Antibody Fv variants against a HicB family antitoxin

The starting design is an antibody Fv that sits against a helix and the adjoining loop of its target, a HicB family antitoxin from a toxin-antitoxin system. All structures and binding changes here come from computational prediction, not from laboratory measurement.

Target sequence: MTTAKKAERTLQQVKMPDDLHRAIKMKAVQDDVLMQEVFDEAMKKLIADRKTKKIQYLASPREGKSRSFWLRDSILTEVQSAAEQDDVPVNRVEYTALVRFFE

Starting design: VH: QVQLVESGGGVVRPGRSLRLSCAASGFTFSDYRMNWVRQAPGKGLEWVAYIRRIEGAPYYRDSVKGRFTISRDDSKNTLYLQMNSLRTEDTAVYYCARSSRLRSPGGRWSNAMDVWGLGTTVTVSS VL: DIVMTQSPLSLSVTPGEPASISCRSSQSFGLLKRLITLDWYLQKPGHSPQLLIYLVSNRFSGVPDRFSGSGSGTEYTLKISRVEAEDVGVYYCMQRYYQTITFGQGTKLEIK

Folding the sequences together gives this model.
């Protein structure tokens, strides 16, 4: 385990329905990438969309499980900035990004 | 330069086994998902199996599941297909094909098969 | 299982005239239907298949611009604006969804 790789990603926990988690897994298999890379791409898409649109954030789901993903630190910084500016919790930004990515 | 060369085809009786090999050259083999696609005489293309670059996870069409095993040896740049319990309906030309790492303008990955071998013929006949 | 239906199964075209091949999927896929992809391949007589179009509409490197792909959902089309003699062969669509890869039955293109 390299120190650089460990220092470049931070664990995120996001509650989500089982069908969304399954979609992330299926996307990873389809694209032949890691699930954490699908998570990275979903966050990047929301950040890019936010530059031209106001994001409509979703409430956290009542049902589902907390799922863990290692998010690249440079992307997490942008997600945290968006969460602060838009006055919403980071995990709501992350959940919204995932739902929007698969729509 | 980029090349896939299949071998190991032949004529066998039903119930027997064959092992196909695909030698790859001109690219970093370990970076790519690899496929077997077959074509029965006078028929269309039929996907058989692929193996991921990540963890070497294999995936099969239902009709060969449990009988065929796809594998890869990245140190030898070689893809394999172990075919057990062969049936007459397995008679085909077997192609080795590389899935591309192309990316669309929207950031979507393509796994379309951009490099194909010439194929090796498997005949299962009593 | 998914069935990809191509139409027509065979066509004969005068050189310089357009051609159109359609491909239809038998099923929709719920949540992941937006992730379904479709590619087009050509198999020339005596040759291995070659990639023409990936992700519905993107031409692969070296493919002439007379080839174009379009479609969404369950219906996809390959068009050739001006057929040339070198375009002879069998055209296949291929759908990918998660673990499933399915080819259409093929469309044979011949020159009149």
């Amino acid at each position: 385990m390299t120190t650089a790789k460990k220092a470049e990603r931070t664990l995120q926990q996001v509650k989500m329905p089982d069908d969304l988690h399954r979609a992330i897994k299926m996307k990873a298999v389809q694209d032949d990438v890691l699930m954490q890379e699908v998570f990275d791409e979903a966050m990047k898409k929301l950040i890019a969309d936010r530059k031209t649109k106001k994001i409509q954030y979703l409430a956290s789901p009542r049902e589902g499980k907390s799922r863990s993903f290692w998010l690249r630190d440079s992307i997490l910084t942008e997600v945290q900035s968006a969460a602060e500016q838009d006055d919403v919790p980071v995990n709501r930004v992350e959940y919204t990004a995932l739902v929007r990515f698969f729509e | 330069q980029v090349q896939l060369v299949e071998s190991g085809g032949g004529v066998v009786r039903p119930g027997r086994s064959l092992r196909l090999s695909c030698a790859a050259s001109g690219f970093t083999f370990s970076d790519y998902r690899m496929n077997w696609v077959r074509q029965a005489p006078g028929k269309g293309l039929e996907w058989v199996a692929y193996i991921r670059r990540i963890e070497g996870a294999p995936y099969y069409r239902d009709s060969v599941k449990g009988r065929f095993t796809i594998s890869r040896d990245d140190s030898k740049n070689t893809l394999y297909l172990q075919m057990n319990s062969l049936r007459t309906e397995d008679t085909a030309v077997y192609y080795c094909a590389r899935s591309s790492r192309l990316r669309s303008p929207g950031g979507r990955w393509s796994n379309a098969m951009d490099v194909w071998g010439l194929g090796t013929t498997v005949t299962v006949s009593s | 299982d998914i069935v990809m239906t191509q139409s027509p199964l065979s066509l004969s075209v005068t050189p310089g005239e357009p051609a159109s091949i359609s491909c239809r999927s038998s099923q929709s896929f719920g949540l992941l239907k937006r992730l379904i992809t479709l590619d087009w391949y050509l198999q020339k007589p005596g040759h291995s298949p070659q990639l023409l179009i990936y992700l519905v509409s993107n031409r692969f490197s070296g493919v002439p611009d007379r080839f174009s792909g379009s479609g969404s959902g369950t219906e996809y089309t390959l068009k050739i604006s001006r057929v040339e003699a070198e375009d002879v062969g069998v055209y296949y669509c291929m759908q990918r969804y998660y673990q499933t890869i399915t080819f259409g039955q093929g469309t044979k293109l011949e020159i009149k």

Binder residues are marked HC (heavy chain) or LC (light chain) and numbered sequentially along each chain. In CDR-H2, HC Arg52, Arg53 and Ile54 gather around Asp32 in the target's loop. LC Leu32, Leu35 and Tyr98 lie along the target helix from Ala23 to Gln30, and HC Arg103 in CDR-H3 pairs with target Glu41. Each mutant is built on and compared with the baseline, the best design up to that point.

HC R52Y is predicted to weaken binding. The arginine forms a salt bridge with target Asp32, hydrogen bonds to the backbone of target Ala28 and Val33, and rests against Val29 and Asp32. The mutant cannot be placed reliably, but tyrosine has neither the charge nor the multiple hydrogen bond donors that this network probably needs.

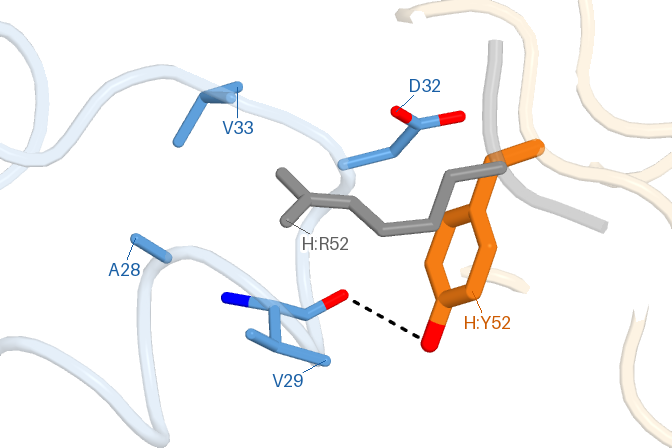
HC R52Y beside target Ala28, Val29, Asp32 and Val33, with the old side chain in gray, the new one in orange and target residues in blue. Dashes in these pictures mark polar contacts in a single prediction; a bond that most other predictions lack is treated as absent in the text.

HC R52V + HC R53K is also expected to be a weaker binder. In the baseline, HC Arg53 lies against target Asp32 and hydrogen bonds with it through the backbone of each partner. Lysine keeps the charge there, while valine removes the neighboring one. With no dependable pose, this pair alone cannot show which substitution matters.

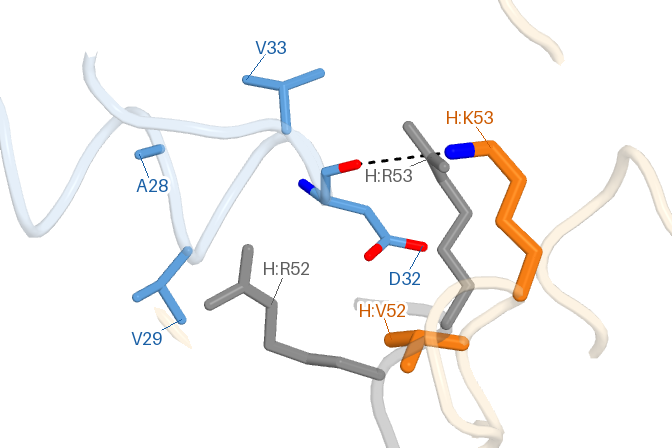
HC R52V + HC R53K with target Ala28, Val29, Asp32 and Val33.

On its own, HC R52V is predicted to be deleterious, so the lysine is not needed for a loss. The new contacts are uncertain, but valine cannot supply a salt bridge or side-chain hydrogen bonds. Since a small aliphatic and a large aromatic replacement both fall short, arginine's chemistry seems more important than its bulk.

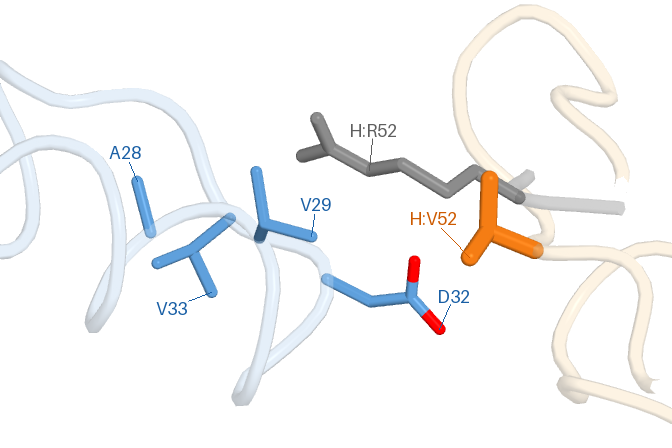
HC R52V near target Ala28, Val29, Asp32 and Val33.

For HC R33Y + HC R53Y, the prediction is weaker binding. HC Arg33, in CDR-H1, hydrogen bonds to the backbone of target Val29 and Gln30, and HC Arg53 engages target Asp32. Removing two positive charges near an acidic patch may be costly, though the pose is unresolved and neither tyrosine is tested alone.

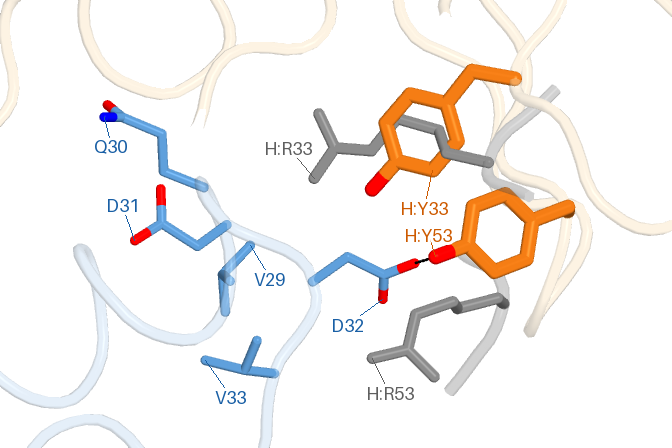
HC R33Y + HC R53Y with the target stretch from Val29 to Val33.

HC I54M is expected to give a weaker binder. The isoleucine sits against target Val33 and Leu34, and its backbone hydrogen bonds to target Asp32. Methionine is also hydrophobic but longer and more flexible; without a trustworthy pose, the cause of the loss stays open.

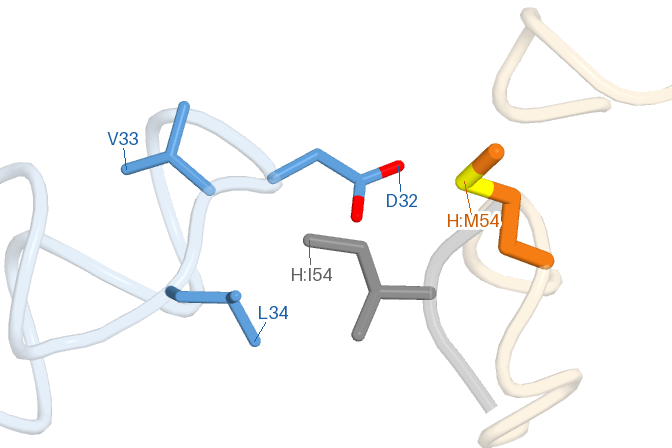
HC I54M laid onto the earlier design's pose, beside target Asp32, Val33 and Leu34.

HC R33N is predicted to be deleterious. Asparagine is polar but much shorter than arginine, and may be poorly positioned to bond with the backbone of target Val29 and Gln30. Its actual contacts cannot be assigned with confidence.

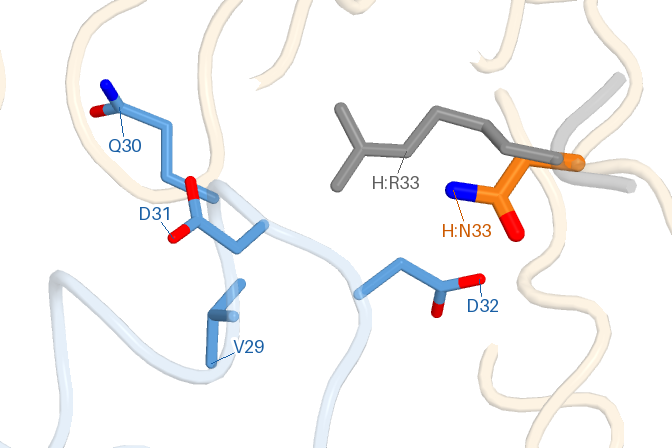
HC R33N with target Val29, Gln30, Asp31 and Asp32.

LC R34Y, in CDR-L1, is predicted to be neutral. The arginine touches the target's last residue, Glu103, and hydrogen bonds to its backbone, whereas tyrosine leans on target Ala23 and Phe102. Trading a polar contact for nonpolar packing appears to come out even. The starting design remains the baseline.

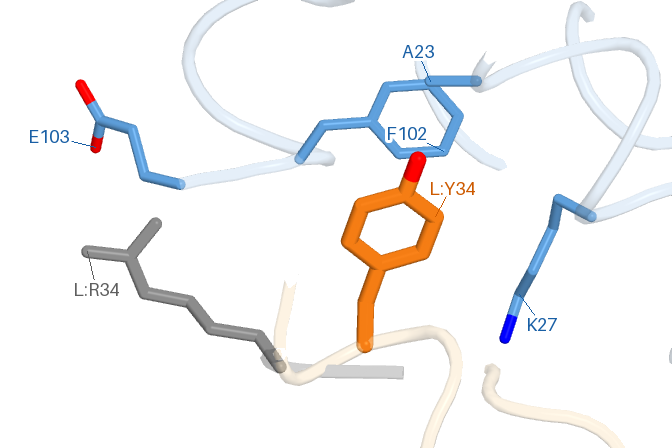
LC R34Y among target Ala23, Lys27, Phe102 and Glu103.

LC Q99V, in CDR-L3, is predicted to strengthen binding. Glutamine makes no consistent contact with the target, while valine meets target Val29. The added hydrophobic contact plausibly outweighs the hydrogen bonds lost elsewhere, from HC Arg33 to the target Val29 backbone and from the LC Tyr98 backbone to target Gln30. This mutant becomes the baseline.

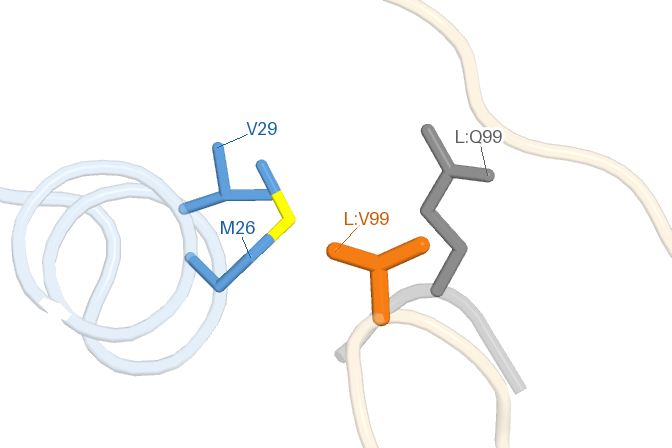
LC Q99V next to target Met26 and Val29.

HC R103K + LC L35V is expected to be a weaker binder than this new baseline. HC Arg103 forms a salt bridge with target Glu41, and LC Leu35 lies against target Met26 and Lys27 while its backbone bonds to Gln30. Both substitutions keep the chemical class but shorten the reach, which could loosen either contact. The pose is uncertain, and their effects cannot be separated.

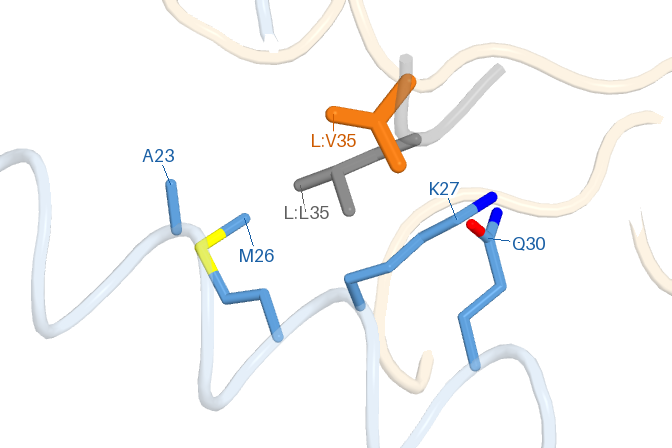
LC L35V with target Ala23, Met26, Lys27 and Gln30.

HC R52Y + LC K33T is predicted to weaken binding greatly. It removes the arginine at the center of the network around target Asp32, along with a CDR-L1 lysine that touches target Glu103. No reliable pose emerges. HC R52Y is unfavorable in the starting design and probably contributes again, but the threonine's share is unknown.

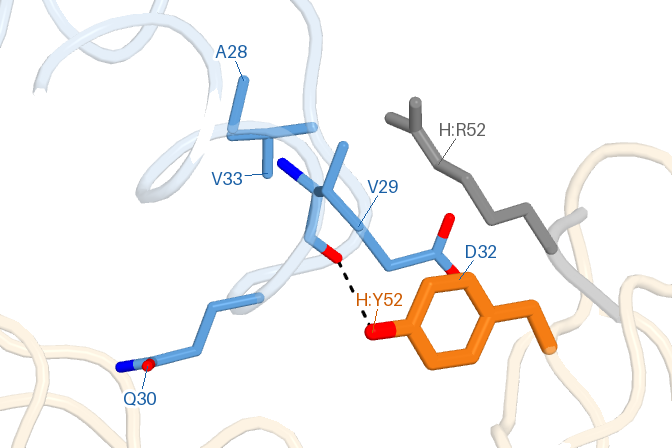
HC R52Y beside target Ala28, Val29, Gln30, Asp32 and Val33.

HC R33G is predicted to be beneficial. In the baseline, the arginine hydrogen bonds to the backbone of target Gln30 and rests on Asp32. Glycine only grazes target Asp32, and a contact between LC Leu31 and target Asp19 also disappears, so the contacts do not explain the gain. Removing the side chain might relieve crowding or free the backbone in a way asparagine does not, although asparagine is tested only without LC Q99V. The glycine is carried forward.

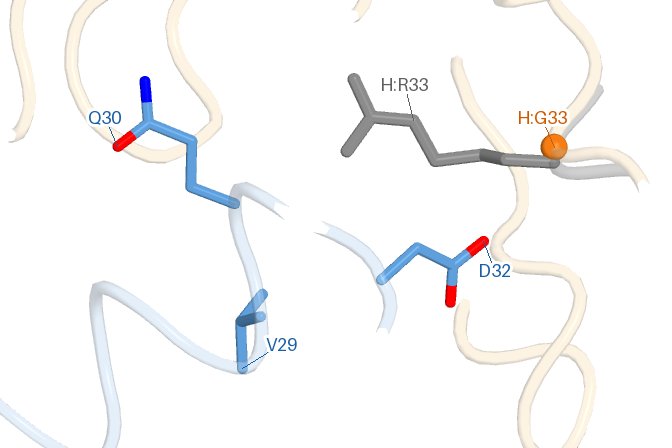
HC R33G near target Val29, Gln30 and Asp32.

With LC Y98D, the Fv is expected to be a much weaker binder. This CDR-L3 tyrosine covers target Met26 and Val29, while aspartate reaches only Met26. The likely penalty is lost packing combined with a charge placed against a hydrophobic face of the helix.

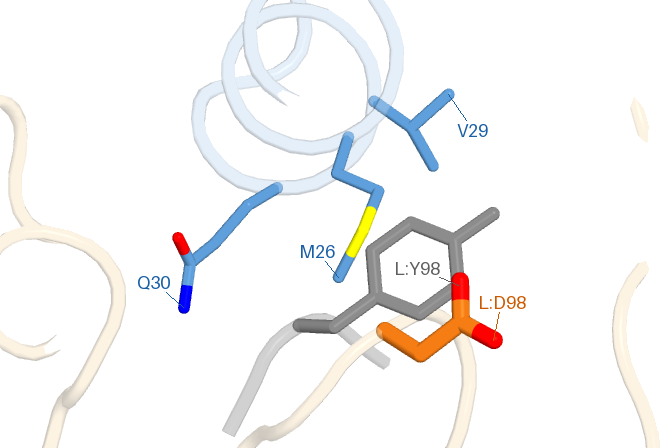
LC Y98D with target Met26, Val29 and Gln30.

Next door, LC Y97I is predicted to weaken binding. Tyrosine makes only a glancing contact with target Met26, and isoleucine a similarly faint one with Gln30. These contacts do not account for the loss; the ring may instead help shape CDR-L3.

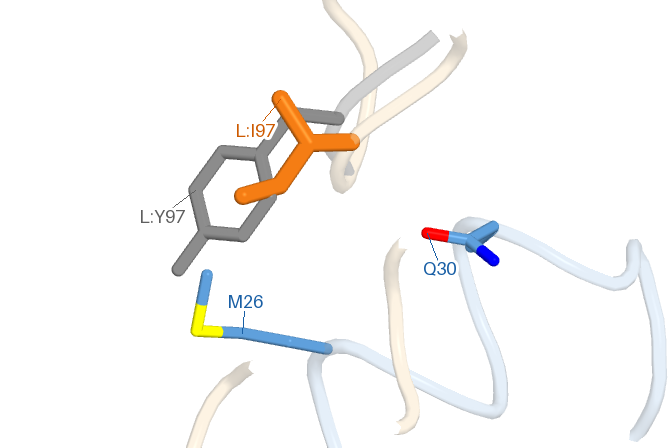
LC Y97I near target Met26 and Gln30.

HC I54S is predicted to leave binding about the same. Serine keeps no lasting contact, giving up the packing against target Val33 and Leu34 and the backbone bond to Asp32. HC Arg52 also loses its bonds to the backbone of target Ala28 and Val33, but HC Arg53 gains a salt bridge with target Asp32, which may compensate. The baseline keeps isoleucine, though its packing seems dispensable.

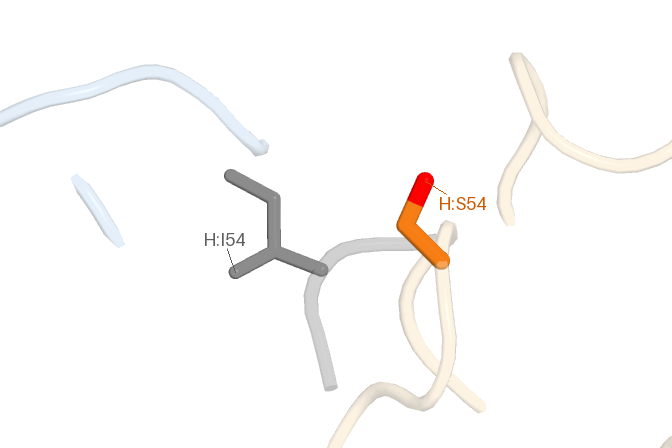
HC I54S, with the old binder laid onto the new pose and no target residue close enough to draw.

HC R103Y + LC R34M is expected to be a stronger binder. HC Tyr103 replaces the salt bridge to target Glu41 with a hydrogen bond and packing against the same residue. LC Arg34 touches only target Phe102 in the baseline, whereas methionine contacts target Lys27, Phe101 and Phe102. A flexible nonpolar side chain plausibly suits those rings and the lysine's aliphatic stem, but the gain cannot be assigned to either substitution alone. Both enter the baseline.

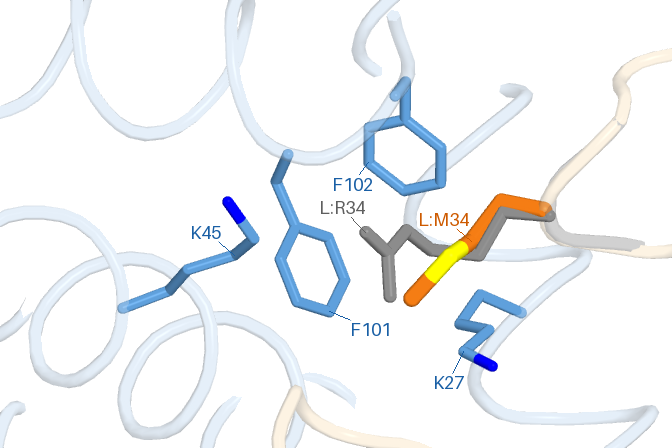
LC R34M among target Lys27, Lys45, Phe101 and Phe102.

HC R53H is predicted to be neutral. Histidine preserves the arginine's packing and hydrogen bonds with target Asp32, and HC Trp109 picks up a contact with target Glu41. A full positive charge therefore seems unnecessary at this position. The substitution is not carried forward.

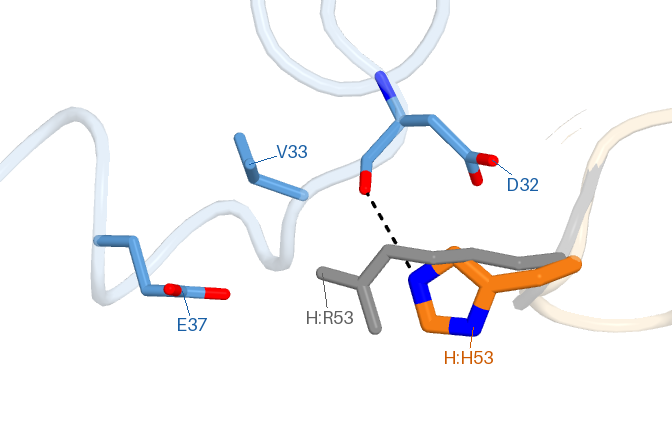
HC R53H beside target Asp32, Val33 and Glu37.

The best design overall is HC R33G + HC R103Y + LC R34M + LC Q99V. It is expected to be a much stronger binder than the starting design, and its interface is modelled with moderate confidence.

Final design: VH: QVQLVESGGGVVRPGRSLRLSCAASGFTFSDYGMNWVRQAPGKGLEWVAYIRRIEGAPYYRDSVKGRFTISRDDSKNTLYLQMNSLRTEDTAVYYCARSSRLYSPGGRWSNAMDVWGLGTTVTVSS VL: DIVMTQSPLSLSVTPGEPASISCRSSQSFGLLKMLITLDWYLQKPGHSPQLLIYLVSNRFSGVPDRFSGSGSGTEYTLKISRVEAEDVGVYYCMQRYYVTITFGQGTKLEIK

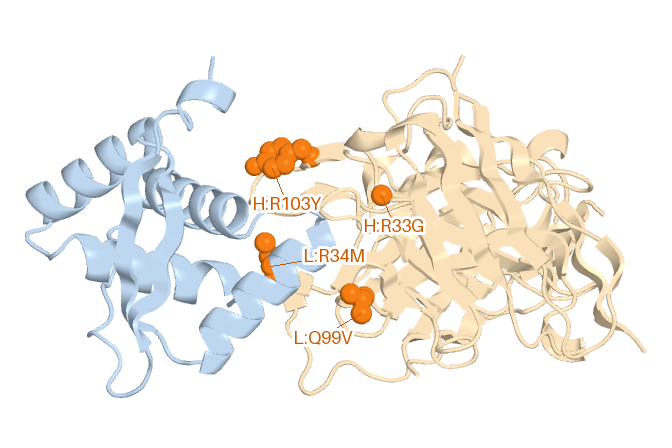
The final complex, with the target in pale blue, the binder in pale orange and the side chains that differ from the start as orange spheres.

Against this target, the predictions favor a polar grip on the Asp32 loop together with hydrophobic cover for the adjoining helix. The grip centers on arginine at HC 52, which can pair with the carboxylate and bond to nearby backbone at once, supported in the final design by a hydrogen bond from HC Tyr50 to target Asp32. Its neighbors are more tolerant: HC 53 accepts arginine or histidine, and HC 54 accepts isoleucine or serine, though not methionine. At HC 33, glycine is the most favorable residue tried.

On the helix, the predictions favor tyrosine at LC 98 over target Met26 and Val29, and a small hydrophobic valine at LC 99 against Val29. Methionine at LC 34, against target Phe101 and Phe102, and tyrosine at HC 103, against target Glu41, are favored as a pair. The changes to avoid are replacing HC Arg52 with an uncharged residue, putting a short acidic side chain at LC 98, exchanging the LC Tyr97 ring for isoleucine, and shortening HC 103 and LC 35 together.